# Mutating a nanobody against a Bacillaceae PDC sensor domain-containing protein

The starting design is a 120-residue nanobody with no reliably predicted position on its target, a PDC sensor domain-containing protein from Bacillaceae. All structures here are computed, and each outcome comes from comparing predicted interfaces rather than from measurement.

Target sequence, possibly one domain of the protein: PYQGAKYELKVNEAIEKTSNELQAMMKKDEHERTFSMDLRVIERMKEKLTSFVQSYPFDRLNASEHEVYLNEFLHVNENVEAVWSNRIDGTFIYSNPPAGLVNAKARPWFVEATKGNVYVSSVYTSALTKRPCLTISAPIVQDGSVVGVVGIDLSV

Starting nanobody: QVQLQESGGGLVQPGGSLRLSCTASESISDLFPMGWYRQISGKERELVARIFIASGKTDYSDSVKGRFTITRDNTKNTVYLQMNSLKRGDTAVYYCNAFRFTSTGSEDIWGQGTQVTVSS

Residues are numbered sequentially along each chain, without an antibody numbering scheme. Each trial mutates the incumbent, the best binder design so far.

## Trial 1: Ser106→Asn

Ser106 lies in the binder's CDR3 loop, with no contacts that can be assigned. Modeling suggests that, upon mutation to Asn, the binder loses affinity for the target. The variant's placement is also uncertain, so no contact explains the loss, and the starting design stays.

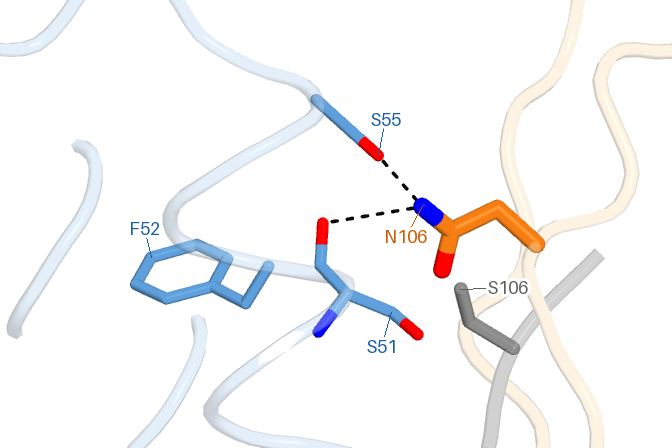
Ser106→Asn, with the old side chain in gray, the new one in orange and target Ser51, Phe52 and Ser55 in blue. Only one of the repeated predictions is pictured each time, with dashes for its possible hydrogen bonds; a bond that most other predictions lack is treated as absent in the text.

## Trial 2: Pro33→Leu and Ser106→Arg

Neither Pro33 in CDR1 nor Ser106 has a known partner on the target. Replacing them with hydrophobic Leu and positively charged Arg is expected to weaken binding. No dependable pose emerges to show why, and both mutations are dropped.

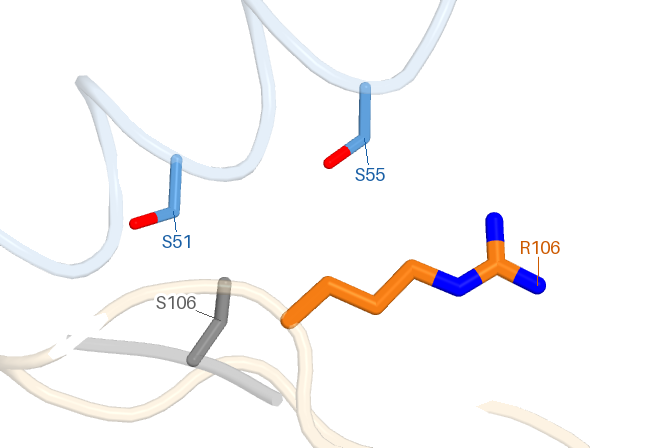
Ser106→Arg with target Ser51 and Ser55.

## Trial 3: Ser103→Val

Ser103 in CDR3, likewise without assignable contacts, gives way to a branched, nonpolar residue. Given this mutation, the variant is expected to fall short of the incumbent in binding the target. Its position remains unresolved, leaving the cause open, and Ser103 stays.

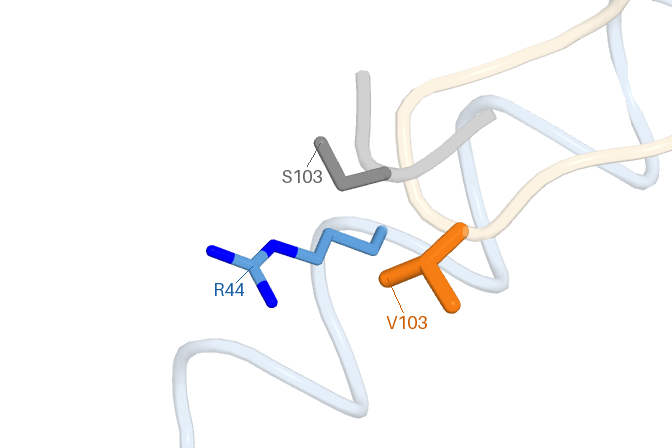
Ser103→Val with target Arg44.

## Trial 4: Ala54→Tyr and Phe101→Ile

CDR2 gains an aromatic ring at position 54 while CDR3 loses one at 101; neither old residue has defined contacts. Were the binder to take on both mutations, the predicted result would be an improvement in binding.

A credible pose now appears. Tyr54 packs against target Asn71, Glu72 and His75, with a backbone hydrogen bond to Glu72, while Ile101 rests against target Lys48, Ser51, Phe52 and Tyr56. The added surface of Tyr may help, but the two effects cannot be separated. Both mutations carry forward.

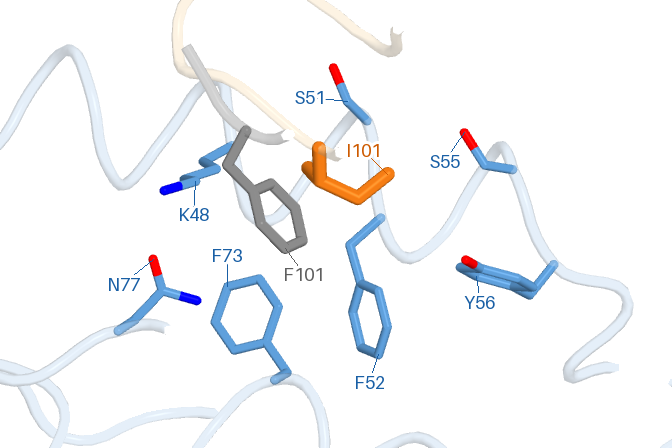
Phe101→Ile with target residues including Lys48, Ser51, Phe52 and Tyr56.

## Trial 5: Pro33→Asp

In the incumbent, Pro33 of CDR1 lies against target Tyr56. Modeling suggests that, with Asp here, the binder gains affinity.

Asp33 hydrogen-bonds to that tyrosine, plausibly giving its hydroxyl a partner that proline cannot supply. Binder Phe32 gains contact with target Phe73, binder Arg50 bonds to target Tyr69, and binder Asp59 comes near the similarly charged target Glu65. Binder Phe32 also loses its backbone bond to target Tyr56, and binder Tyr54 and Ile101 leave target Asn71 and Ser51, respectively. Asp33 is kept.

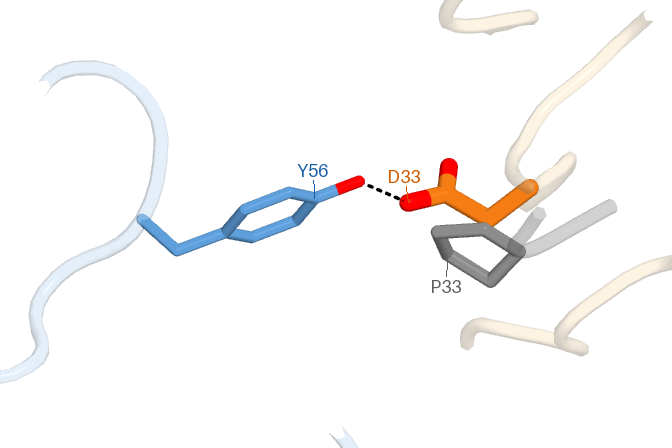
Pro33→Asp with target Tyr56.

## Trial 6: Phe99→Tyr

Phe99 in CDR3 sits against target Ser55 and Tyr56. Adding a hydroxyl to its ring is expected to weaken binding greatly.

Tyr99 keeps that packing and adds hydrogen bonds to target Ser55 and the backbone of target Ser51, while binder Ile101 reaches target Phe73. These contacts do not explain the loss, though stripping water from a hydroxyl can cost more than its new bonds repay. Phe99 stays.

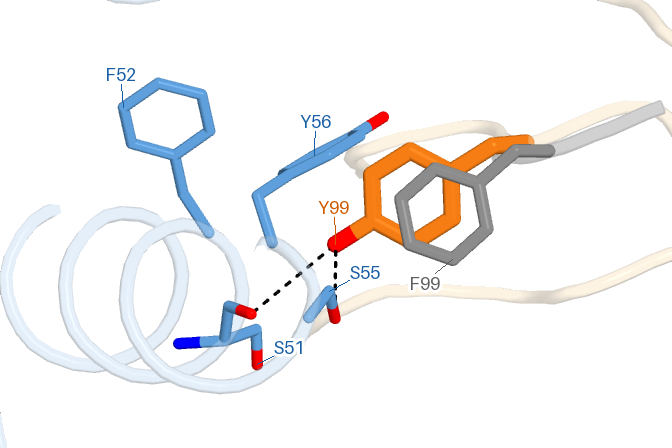
Phe99→Tyr with target Ser51, Phe52, Ser55 and Tyr56.

## Trial 7: Phe32→Asn and Ser106→Tyr

Phe32 in CDR1 nestles among target Phe52, Tyr56, Glu72, Phe73 and Val76, and binder Ser106 hydrogen-bonds to target Ser55. Given both mutations, the variant is expected to bind far less well than the incumbent.

The nanobody can no longer be placed reliably. Small, polar Asn probably suits the largely hydrophobic patch poorly, although the bulk of Tyr106 may contribute. Neither is kept.

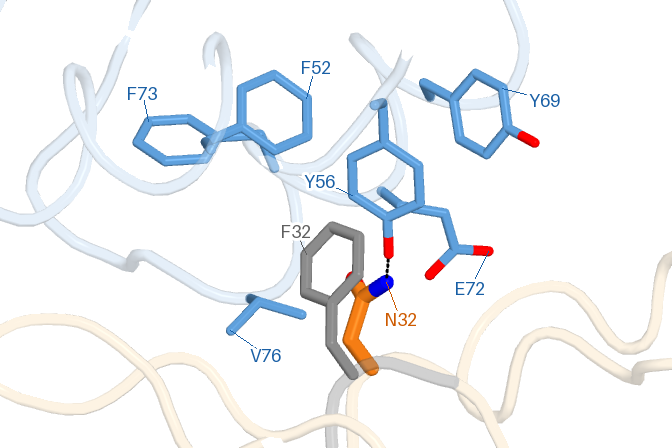
Phe32→Asn with target Phe52, Tyr56, Tyr69, Glu72, Phe73 and Val76.

## Trial 8: Phe32→Ile and Phe52→Tyr

Binder Phe32 occupies that same patch, while the binder's own Phe52, in CDR2, contacts target Val68, Tyr69 and Glu72. Were they to become Ile and Tyr, the predicted result would be a large loss of binding.

Again the pose becomes uncertain. Ile may not fill the space of a flat ring, or the new hydroxyl may fit badly. Both phenylalanines stay.

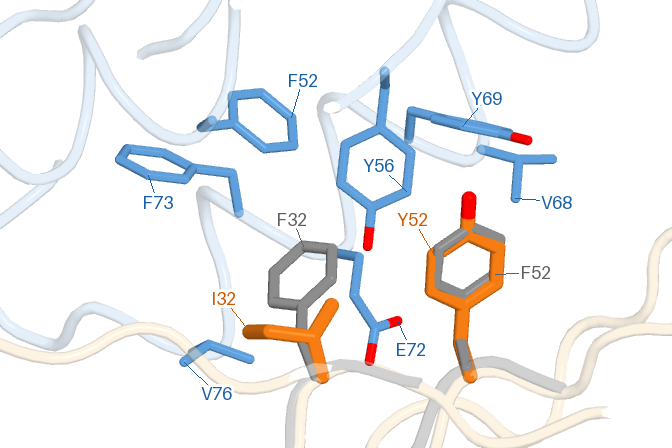
Phe32→Ile and Phe52→Tyr, laid onto the incumbent's pose, with target Phe52, Tyr56, Val68, Tyr69, Glu72, Phe73 and Val76.

## Trial 9: Ser103→Val

This mutation returns in a design where binder Ser103 touches target Arg44. Modeling suggests that the binder loses much of its affinity upon the change. Val103 touches the same arginine, so the contacts offer no explanation; a branched side chain might disturb the shape of CDR3. Ser103 remains.

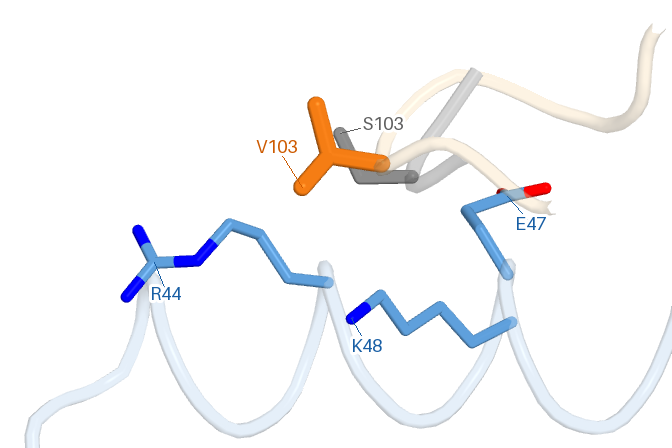
Ser103→Val with target Arg44, Glu47 and Lys48.

## Trial 10: Ile101→Phe and Ser106→Leu

In CDR3, Ile101 contacts target Lys48 and Phe52, and binder Ser106 bonds to target Ser55. Restoring Phe101 while introducing Leu106 is expected to improve binding.

Phe101 keeps the contacts of Ile and extends to target Phe73 and Val76. Leu106 trades the hydrogen bond for packing against target Ser51. Broader nonpolar contact is a likely reason, though neither mutation is tested alone. Both carry forward.

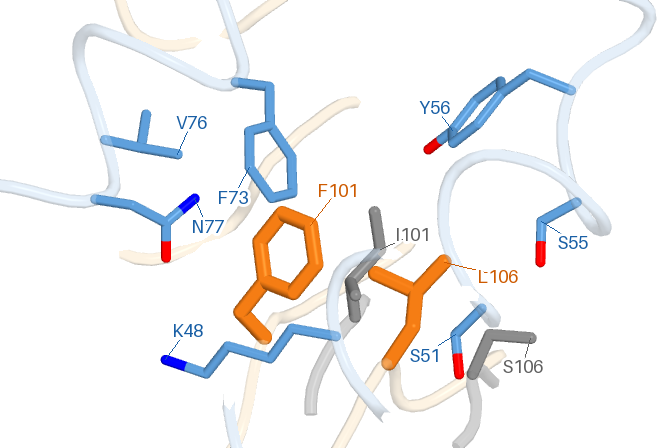
Ile101→Phe and Ser106→Leu with target residues including Lys48, Ser51, Ser55, Phe73 and Val76.

## Trial 11: Thr104→Arg

Thr104 in CDR3 only grazes target Arg44 and Glu47. Given Arg at this position, the variant is expected to surpass the incumbent in binding.

Arg104 merely brushes target Glu47, but binder Leu106 gains a backbone hydrogen bond to target Ser51 and contact with target Phe52. Attraction between opposite charges or a better seated loop could account for the gain. Arg104 is kept.

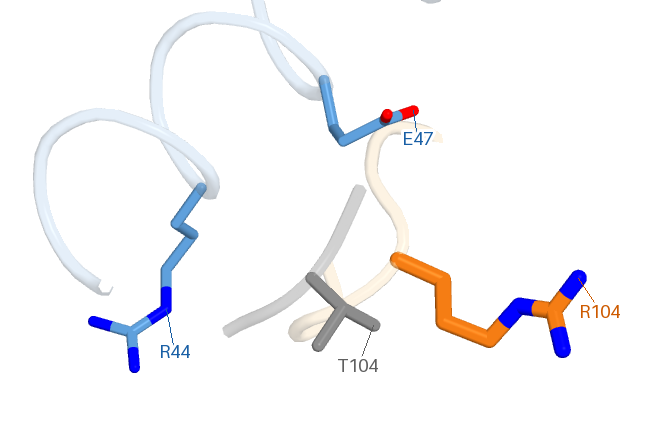
Thr104→Arg with target Arg44 and Glu47.

## Trial 12: Asp33→Phe

Binder Asp33 both touches and hydrogen-bonds to target Tyr56. Were it to become Phe, the modeled result would be a large loss of binding. The variant has no trustworthy pose. Phe cannot make that bond and may crowd its neighbors, consistent with a preference for a small polar residue. Asp33 stays.

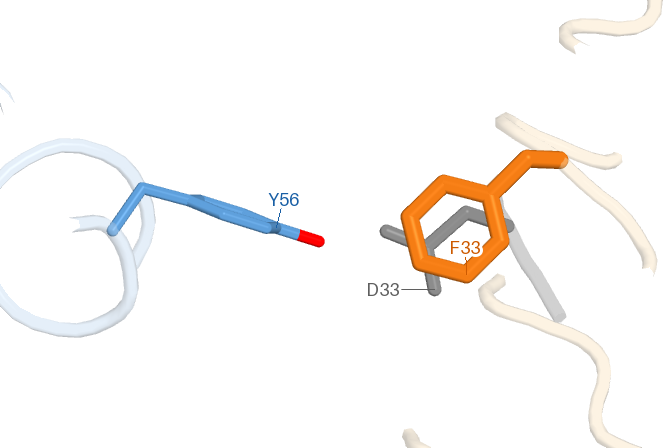
Asp33→Phe with target Tyr56.

## Trial 13: Phe32→Val and Arg104→Glu

Binder Phe32 spans the hydrophobic patch, and binder Arg104 lightly touches target Glu47. Modeling suggests that, upon both mutations, affinity drops sharply.

Val32 reaches only target Tyr56, while Glu104 puts a negative charge near target Glu47. Lost packing, repulsion or both may be responsible. Binder Tyr54 and Phe101 pick up packing against target Glu72 and Phe52, respectively, apparently without compensating. The incumbent stands.

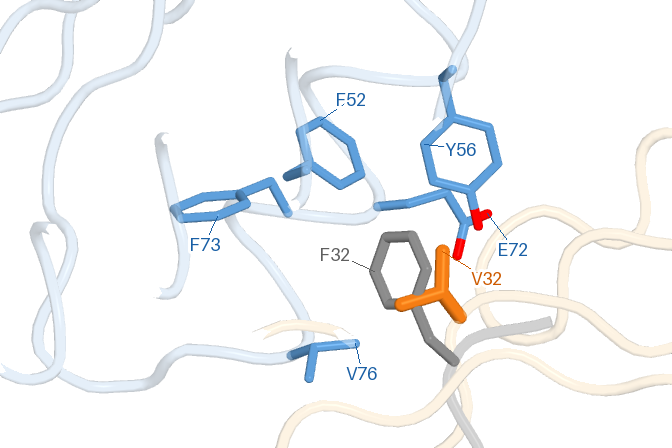
Phe32→Val with target Phe52, Tyr56, Glu72, Phe73 and Val76.

## Trial 14: Phe32→Gly

This mutation removes the binder ring lying among target Phe52, Tyr56, Glu72, Phe73 and Val76. It is expected to weaken binding severely. No clear pose survives, and since nothing else changes, Phe32 appears to be an anchor, though glycine may also loosen CDR1. The mutation is discarded.

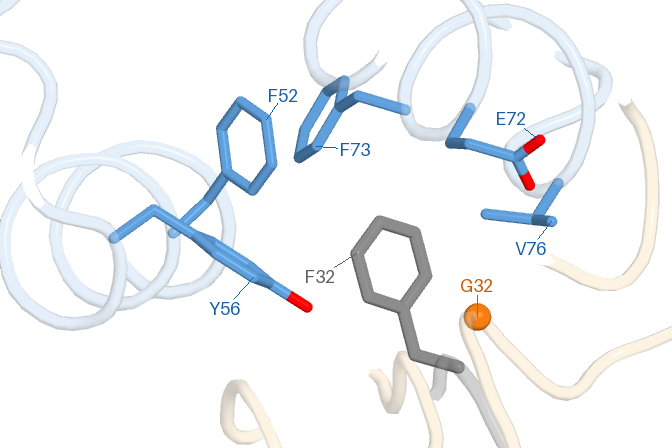
Phe32→Gly with target Phe52, Tyr56, Glu72, Phe73 and Val76.

## Trial 15: Phe32→Leu and Leu106→Thr

Binder Phe32 fills its patch, and binder Leu106 contacts target Ser51, Phe52 and Tyr56, with a backbone bond to Ser51. Given both mutations, the variant is expected to fall far short of the incumbent in binding.

Leu32 touches only target Glu72. Thr106 adds hydrogen bonds to target Ser51 and Ser55 but leaves both aromatic rings. Packing against target Tyr56 passes from binder Asp33 to binder Phe52, while binder Phe101 and Arg104 settle against target Phe52 and Glu47, respectively. Lost hydrophobic contact at either mutated position probably outweighs these gains. Neither mutation is kept.

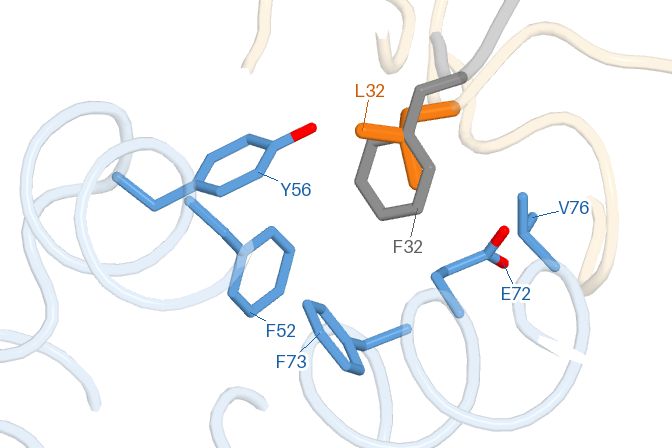
Phe32→Leu with target Phe52, Tyr56, Glu72, Phe73 and Val76.

## Trial 16: Asp59→Leu

Asp59 in CDR2 touches and hydrogen-bonds to target Tyr69, and lies near target Glu65. Were the binder to take on Leu here, the predicted result would be stronger binding.

Leu59 loses the hydrogen bond but still rests against the tyrosine. Relief of repulsion between the two acidic side chains probably more than repays that loss. Leu59 is kept.

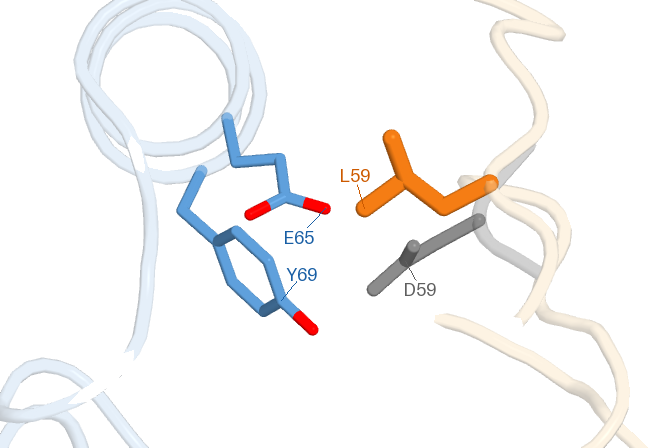
Asp59→Leu with target Glu65 and Tyr69.

## The resulting design

The best design carries Pro33→Asp, Ala54→Tyr, Asp59→Leu, Thr104→Arg and Ser106→Leu, with position 101 back at its original Phe. It is predicted to bind far better than the starting design, in a confidently modeled pose on a mostly helical surface.

Final nanobody: QVQLQESGGGLVQPGGSLRLSCTASESISDLFDMGWYRQISGKERELVARIFIYSGKTLYSDSVKGRFTITRDNTKNTVYLQMNSLKRGDTAVYYCNAFRFTSRGLEDIWGQGTQVTVSS

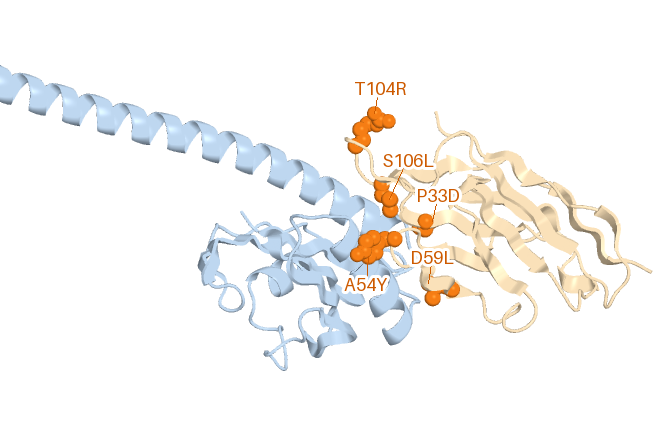
The final complex, with the target in pale blue, the binder in pale orange and side chains that differ from the start as orange spheres.

## What this target wants from a binder

The predictions favor large nonpolar side chains over target Phe52, Tyr56, Phe73 and Val76. Binder Phe32 is the best supported anchor, with Phe99, Phe101 and Leu106 extending the coverage. Beside them, a small hydrogen-bond acceptor, binder Asp33, suits target Tyr56.

Along the target helix from Glu65 to Val76, the favored design presents aromatic Phe52 and Tyr54 and uncharged Leu59. Binder Arg50 and Ser55, never varied, hydrogen-bond to target Tyr69 and Glu72, respectively. Near target Arg44 and Glu47, the models prefer binder Ser103 and Arg104.

On the binder, the predictions argue against shrinking Phe32, placing Phe at 33 or Val at 103, and setting an acidic side chain near target Glu65. They also disfavor Tyr at 99, where extra hydrogen bonds come with much weaker predicted binding.